# Antibody Fv design against a Bacillota DUF3850 domain-containing protein

Target sequence: MISVKGDDFKMAEHTRHKLKIKEDFANAIITGDKNFEIRKNDRGFQRGDLIEFVVVDDKGVAHHHEIDEYIYKINYVMNGYGLKNGYVVFGIEDVFK

Starting Fv, numbered sequentially along each chain: VH: QVQLVQSGAEVKKPGSSVKVSCKASGGTVYNSPVSWVRQAPGQGLEWMGWIYPIKGKTNYAQKFQGRVIITADESSNTAYMELNSLKSEDTAVYYCAKRNFYSYSNSYYVRVFAFQIWGQGTMVTVSS VL: DIVLTQTPLSLPVSLGDQASISCRSSQSLVDYNGFNRVHWYLQKPGQSPKLLIYKAEYRDSGVPDRFSGSGSGTDFTLKISRVEAEDLGVYFCSQKSVGSQVTFGAGTKLELK

The two are predicted to dock like this:
């Protein structure tokens, strides 16, 4: 018997952030072309935190999207280097990859 | 390997509800979405919806919106599909199904959104 | 809704024949990466469906190489190079949309003449 990757994963052990995202960015995240976010650090994003994306349209209305089937983990956080004060760049990876 | 075992056959009257269970073994129900698919006798396959248990997120086919409730319970490693306001045309075999893994293609892992793992099916008969 | 139209609905064959089954989509099934979001299943009598081909052309683990899938955009084909008795049953094509909605074709019954 071979264990499935992520079988022992527990959501309650991680801080979770539900973030709105535009469809084009969600598409790029799914393909792996985009593996980062630039966000106002209003939530204290930290390495190890989990990200759940919700795709929204231009009016902020949520739509179902393939990314609904994904959970991401922050693997790197930085600021400075020309970012606006209060903003961070964080890297993300698929939790189950 | 993950296996899905469903609850037994049921006979129901019109207007009632049915709740079918789908228990995972050799792995967890929790780590990827669980879909429900039905098949009326002699007919094709019809997707009803899914739950992604780790997120608590559901997605339902339009035809079943308002009548179907899909849930999951981590402690029992079981997903459930409840169909309300049953009609004779709801007579069918009900399957749970889930995807298993990423597949490696062209130098990176690609999620396989096809149903690799299926339960044995549960016959639900709705007759007056 | 994305509609999948399978032809033929019934395909009588002799063992050893080649078989070809078509699935046509009402909308393009090419994703952002250029992959086709079409999957093929076989359901033998009295059994649950079994995945054969995913993303139009990739065989699932343990599927014999006599099965192949092809096509792009809206037109997809499943081929069996030499039909064996274990291949008889109903073949379904399927897609999962960008909005994670799933539809199936009506099925093609592969049966002996």
């Amino acid at each position: 018997m071979i264990s499935v990757k992520g079988d022992d994963f527990k959501m309650a052990e991680h801080t979770r952030h539900k973030l709105k995202i535009k469809e084009d960015f969600a598409n790029a995240i799914i393909t792996g072309d985009k593996n980062f976010e630039i966000r106002k650090n209003d939530r204290g994003f930290q390495r190890g935190d989990l990200i759940e994306f919700v795709v929204v349209d231009d009016k902020g209305v949520a739509h179902h999207h393939e990314i609904d089937e994904y959970i991401y983990k922050i693997n790197y956080v930085m600021n400075g280097y020309g970012l606006k004060n209060g903003y961070v760049v964080f890297g993300i990876e698929d939790v189950f990859k | 390997q993950v296996q899905l075992v469903q609850s037994g056959a049921e006979v129901k009257k019109p207007g009632s509800s049915v709740k079918v269970s789908c228990k995972a073994s050799g792995g967890t129900v929790y780590n990827s979405p669980v879909s429900w698919v039905r098949q009326a006798p002699g007919q094709g396959l019809e997707w009803m919806g899914w739950i992604y248990p780790i997120k608590g997120k559901t997605n339902y086919a339009q035809k079943f919106q308002g009548r179907v409730i899909i849930t999951a319970d981590e402690s029992s490693n079981t997903a459930y599909m409840e169909l309300n306001s049953l009609k004779s045309e709801d007579t069918a075999v009900y399957y749970c199904a889930k995807r298993n893994f990423y597949s490696y293609s062209n130098s990176y892992y690609v999620r396989v959104f096809a149903f690799q793992i299926w339960g044995q099916g549960t016959m639900v008969t709705v007759s007056s | 809704d994305i509609v999948l139209t399978q032809t033929p609905l019934s395909l009588p064959v002799s063992l050893g024949d080649q078989a070809s089954i078509s699935c046509r989509s009402s909308q393009s099934l090419v994703d952002y990466n250029g992959f086709n979001r079409v999957h093929w299943y076989l359901q033998k009598p009295g059994q649950s469906p079994k995945l054969l081909i995913y993303k139009a052309e990739y065989r699932d683990s343990g599927v014999p190489d006599r099965f192949s899938g092809s096509g792009s955009g809206t037109d997809f084909t499943l081929k069996i190079s030499r039909v064996e008795a274990e291949d008889l049953g109903v073949y379904f094509c399927s897609q999962k949309s960008v909005g994670s909605q799933v539809t199936f074709g009506a099925g093609t019954k592969l049966e002996l003449k």

All structures and binding outcomes here are computed predictions, with no experiments behind them.

## Heavy-chain loops around target E69 and F96

The first candidate changes heavy P to L at position 33, Y to I at 102 and Y to F at 108. It is likely very detrimental to binding relative to the running best, here the starting design. Heavy P33 packs against target E69, while heavy Y102 and Y108 contribute little contact. The candidate has no reliable pose, but losing the rigid proline may reshape CDR-H1.

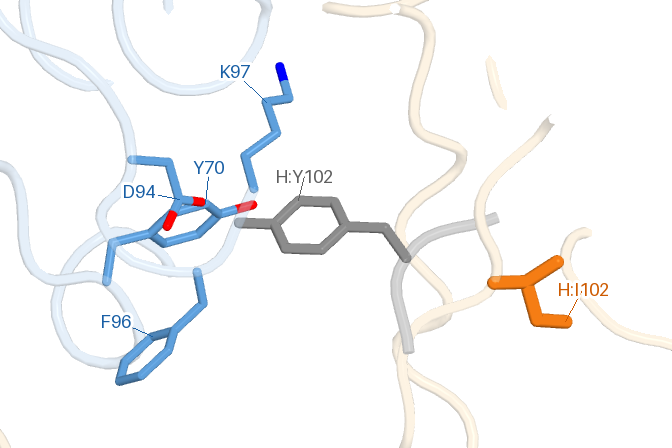
Heavy Y to I at 102, overlaid on the earlier pose near target Y70, D94, F96 and K97, with the old side chain gray, the new orange and the target blue. In every panel, a dashed line is a polar contact in that particular model; the text goes by what most predictions agree on, which may be fewer bonds.

Predicted affinity following heavy N to I at position 31, Y to R at 52 and I to P at 54 turns out far lower. The original residues respectively hydrogen-bond to the target K5 backbone, lie against target E69 and Y70, and cover target F9, M11, I71 and F96. No dependable pose emerges, perhaps because arginine and proline fit this largely hydrophobic surface poorly.

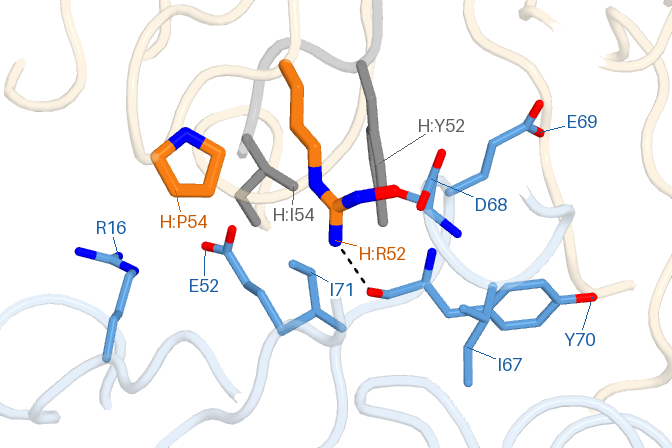
Heavy Y to R at 52 and I to P at 54, near target E69, Y70 and I71.

With heavy N to M at position 31, I to H at 54 and R to H at 99 in place, the target is predicted to be engaged much worse than by the running best. The pose is uncertain. Histidine is more polar than heavy I54 and, being short and mostly neutral, is unlikely to replace the salt bridge from heavy R99 to target E69.

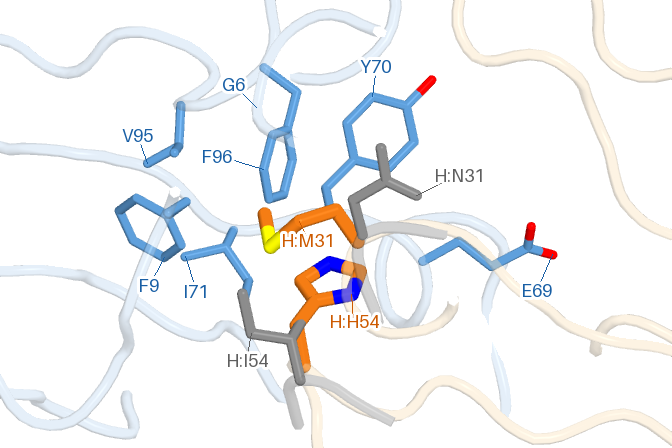
Heavy I to H at 54 and N to M at 31, overlaid on the earlier pose near target F9, I71 and F96.

Changing heavy Y to D at position 102 and F to G at 113 is likely highly detrimental to binding. Heavy F113 rests on target E66, E69 and Y70, and glycine removes that ring entirely. Aspartate also brings negative charge toward an acidic region. Either could explain the lack of a credible pose.

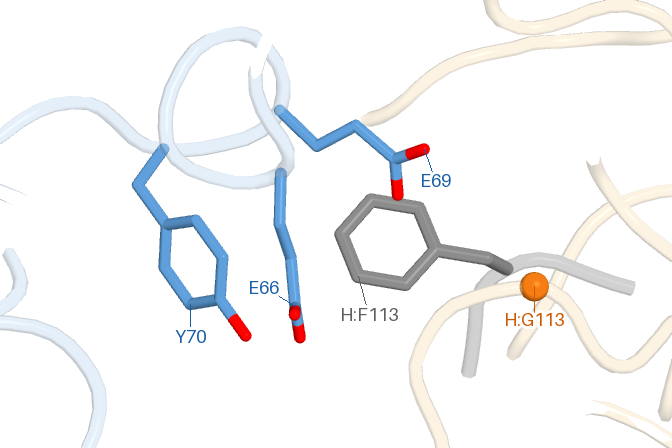
Heavy F to G at 113, beside target E66, E69 and Y70.

## The light-chain contacts

Modelled affinity following heavy T to H at position 58, heavy F to W at 101 and light Y to Q at 32 falls sharply. In the running best, heavy T58 grazes target H64, heavy F101 meets target V4, and light Y32 lies on target helix residues N27 and T31. Glutamine gives up that flat aromatic face, though without a trustworthy pose the cause stays open.

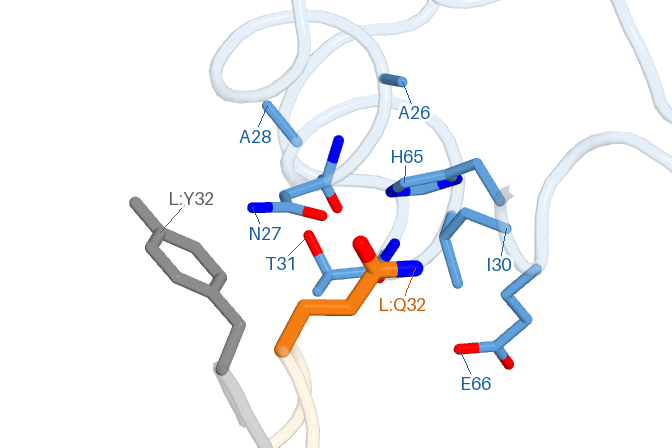
Light Y to Q at 32, overlaid on the earlier pose near target N27 and T31.

With heavy N to D at position 100, light K to R at 96 and light S to R at 100, predicted engagement is far poorer. Heavy N100 only brushes target V4, but light K96 forms a salt bridge with target E69 and light S100 hydrogen-bonds to it. The candidate cannot be placed confidently. Although arginine complements glutamate in charge, the added bulk may crowd this site.

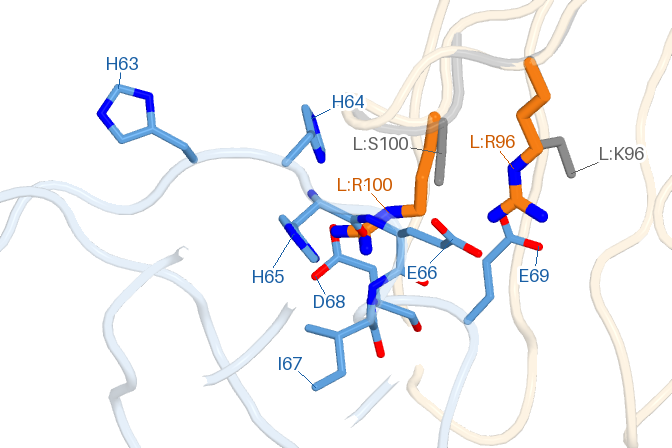
Light S to R at 100 and K to R at 96, overlaid on the earlier pose near target E66, D68 and E69.

## CDR-H3 beside target Y70 and D94

Substituting heavy Y to E at position 104 and R to K at 111 is likely beneficial for binding. Lysine keeps the packing on target Y70 and the salt bridge to target D94, but loses arginine's hydrogen bond to the target E69 backbone. Neither residue at heavy 104 makes steady contact, so the contacts do not explain the gain. This candidate becomes the running best.

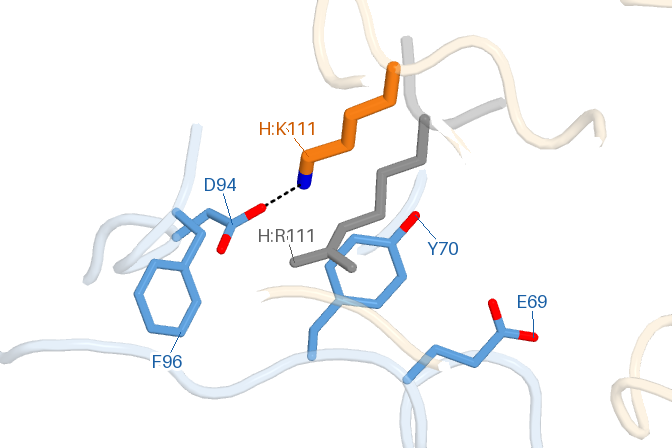
Heavy R to K at 111, near target E69, Y70 and D94.

Predicted affinity following heavy N to F at position 31, N to L at 59 and K to R at 111 is about unchanged. Heavy F31 extends the asparagine's contact with target F96 to G6, F9 and M11, while heavy L59 still meets target H64. Heavy R111 additionally reaches target K97 and the F96 backbone. The pose shifts, and heavy Y102 gains backbone bonding to target K97, but heavy W50 leaves target D68 and heavy I54 leaves target F96. Gains and losses may cancel, and the substitutions are not kept.

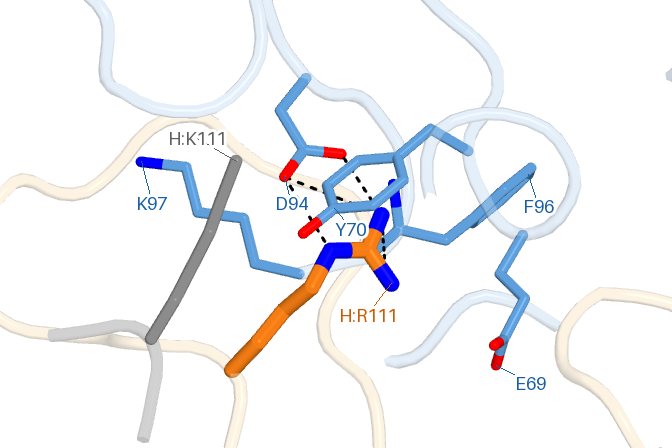
Heavy K to R at 111, near target Y70, D94, F96 and K97.

## The target helices at N27 and E69

With heavy R to T at position 99 and light Y to W at 32, the target is expected to be engaged far worse than by the running best. Threonine cannot make the salt bridge to target E69, and tryptophan puts a larger ring where tyrosine meets target N27 and T31. No reliable pose is available to separate these effects.

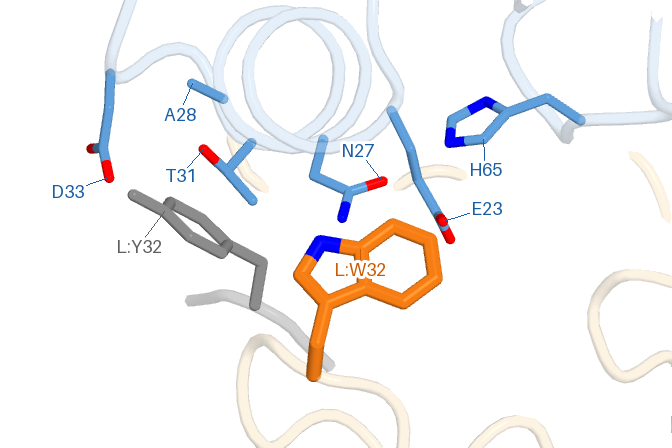
Light Y to W at 32, near target N27 and T31.

Combining heavy Y to H at position 52, light Y to W at 32 and light S to E at 100 is likely very harmful to binding. The pose is again unresolved. Histidine offers target E69 and Y70 a smaller ring, and glutamate replaces a hydrogen-bond partner of target E69 with a like charge that may repel it.

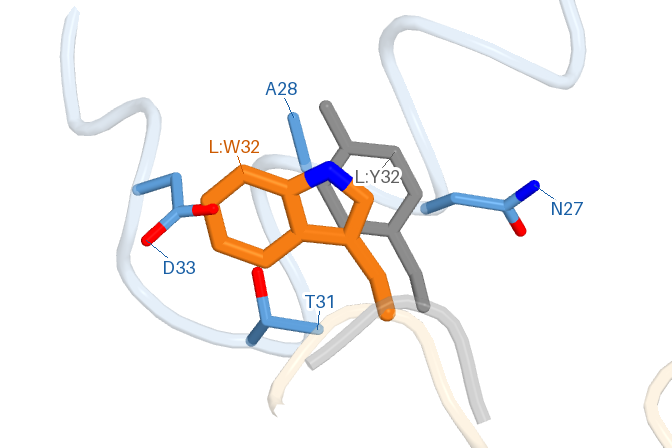
Light Y to W at 32, overlaid on the earlier pose near target N27, A28 and T31.

Computed affinity following heavy Y to L at position 52, heavy F to Y at 113 and light Y to I at 32 turns out much lower. The tyrosine rings on target E69 and Y70 and on target N27 and T31 give way to branched side chains, and a hydroxyl is added near target E66 and Y70. No convincing pose results, so hydrophobicity alone may not replace those flat contacts.

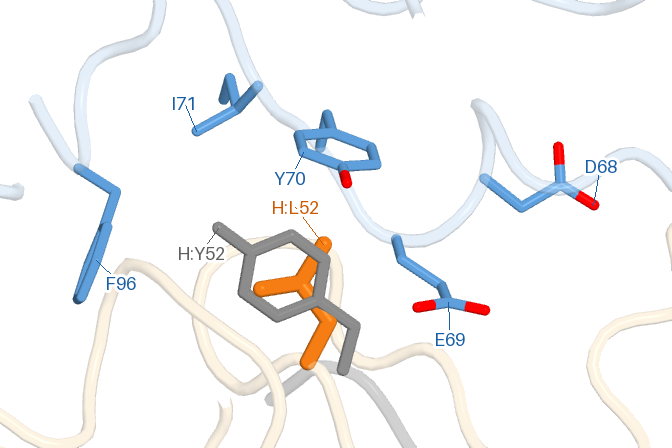
Heavy Y to L at 52, near target E69, Y70 and I71.

## The target surface around F96, K97 and V4

With heavy N to F at position 31, K to S at 55 and K to R at 111, the target is predicted to be engaged better than by the running best. Heavy F31 adds target G6 and F9 to the F96 contact. Heavy R111 regains the target E69 backbone and reaches target K97. Heavy S55 gives up lysine's hydrogen bonds to the target D68 and Y70 backbone and only grazes the surface.

The pose shifts: heavy K57 bonds to the target F53 backbone and heavy R99 to that of target F96, while heavy F113 leaves target Y70. The earlier candidate with heavy F31 and R111 was neutral, so the small serine may help the loops settle, although that candidate also carried heavy L59. All three substitutions enter the running best.

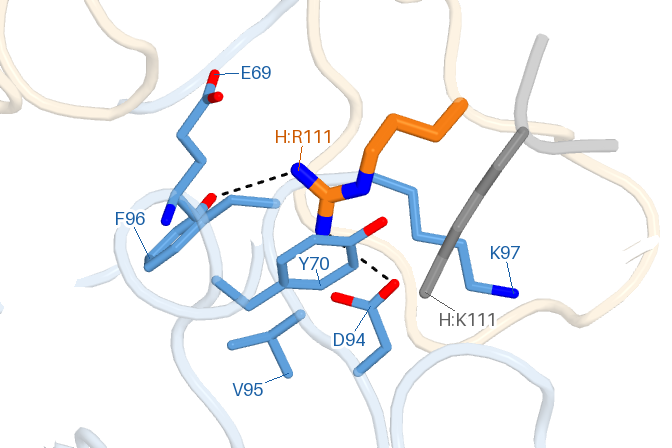
Heavy K to R at 111, near target E69, Y70, D94 and K97.

Changing heavy Y to N at position 102 and R to K at 111 is likely strongly detrimental to binding, and leaves no dependable pose. In the running best, heavy Y102 now packs against target I2, S3 and V4 and pairs its backbone with target F96 and K97. Lysine at heavy 111 was tolerated earlier, which points toward the lost ring, though arginine may matter more in the shifted pose.

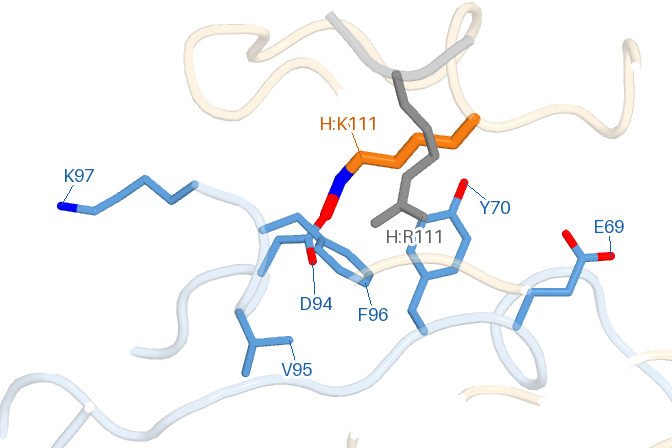
Heavy R to K at 111, near target E69, Y70 and D94.

Predicted affinity following heavy F to H at position 101 and light Y to W at 32 is far lower. Heavy F101 packs on target K5, G6 and F96, whereas histidine only skims target K97. Light W32 still meets target N27 and T31 and bonds to the N27 backbone, but loses target I30. As the pose moves, heavy R99 and S103 also leave target F96, suggesting that weaker coverage of this hydrophobic residue contributes.

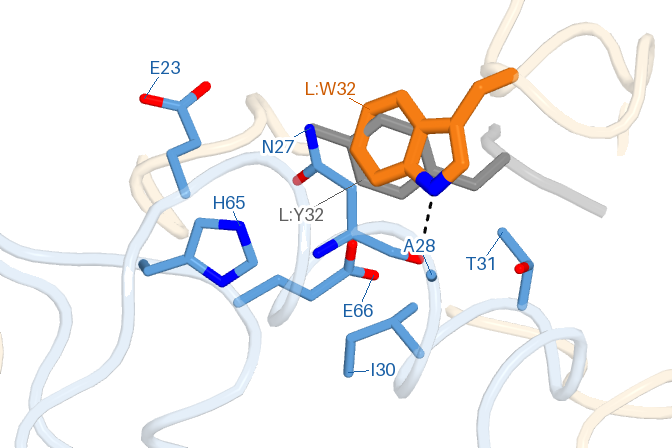
Light Y to W at 32, near target N27, I30 and T31.

With heavy N to L at position 59, heavy E to T at 104 and light V to I at 98, modelled engagement improves on the running best. Heavy L59 keeps the target H64 contact. Heavy T104 packs on target V4, which the glutamate did not, and neighboring heavy S105 reaches target E93. Light I98 loses valine's backbone hydrogen bond to target E66, and light Y32 loses its hydrogen bond to target N27. Removing a negative charge near target E93 may help, but no substitution is isolated. All three are kept.

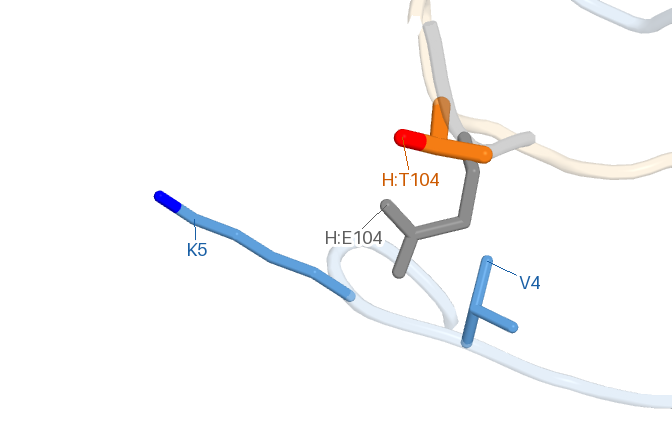
Heavy E to T at 104, near target V4 and K5.

## The interface as a whole

This last candidate is the overall best. It carries heavy F31, S55, L59 and T104 and light I98, with heavy R111 restored. It is predicted to bind far better than the start, with moderate confidence in its interface.

Final sequence: VH: QVQLVQSGAEVKKPGSSVKVSCKASGGTVYFSPVSWVRQAPGQGLEWMGWIYPISGKTLYAQKFQGRVIITADESSNTAYMELNSLKSEDTAVYYCAKRNFYSTSNSYYVRVFAFQIWGQGTMVTVSS VL: DIVLTQTPLSLPVSLGDQASISCRSSQSLVDYNGFNRVHWYLQKPGQSPKLLIYKAEYRDSGVPDRFSGSGSGTDFTLKISRVEAEDLGVYFCSQKSIGSQVTFGAGTKLELK

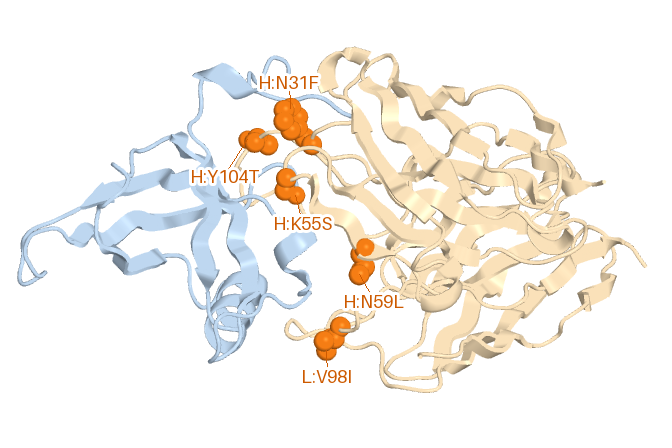
The final complex, with the target pale blue, the binder pale orange and side chains that differ from the start as orange spheres.

Because substitutions always come in groups, preferences at single positions remain inferences. The predictions favor hydrophobic coverage of target F9, M11, I71 and F96 by heavy F31, I54 and F101. They favor tyrosine at heavy 52 against target E69 to I71, at heavy 102 against target V4, and at light 32 against target N27 and T31.

Positive side chains suit the acidic residues: heavy K57 pairs with target D68, heavy R111 with target D94, light K96 with target E69 and light R37 with target E66. Heavy R99 holds the target F96 backbone, and small, uncharged residues fit at heavy 55 and 104.

The predictions argue against replacing those tyrosines, shortening heavy R99, putting polar residues on the hydrophobic patch, and placing extra bulk or negative charge beside target E69.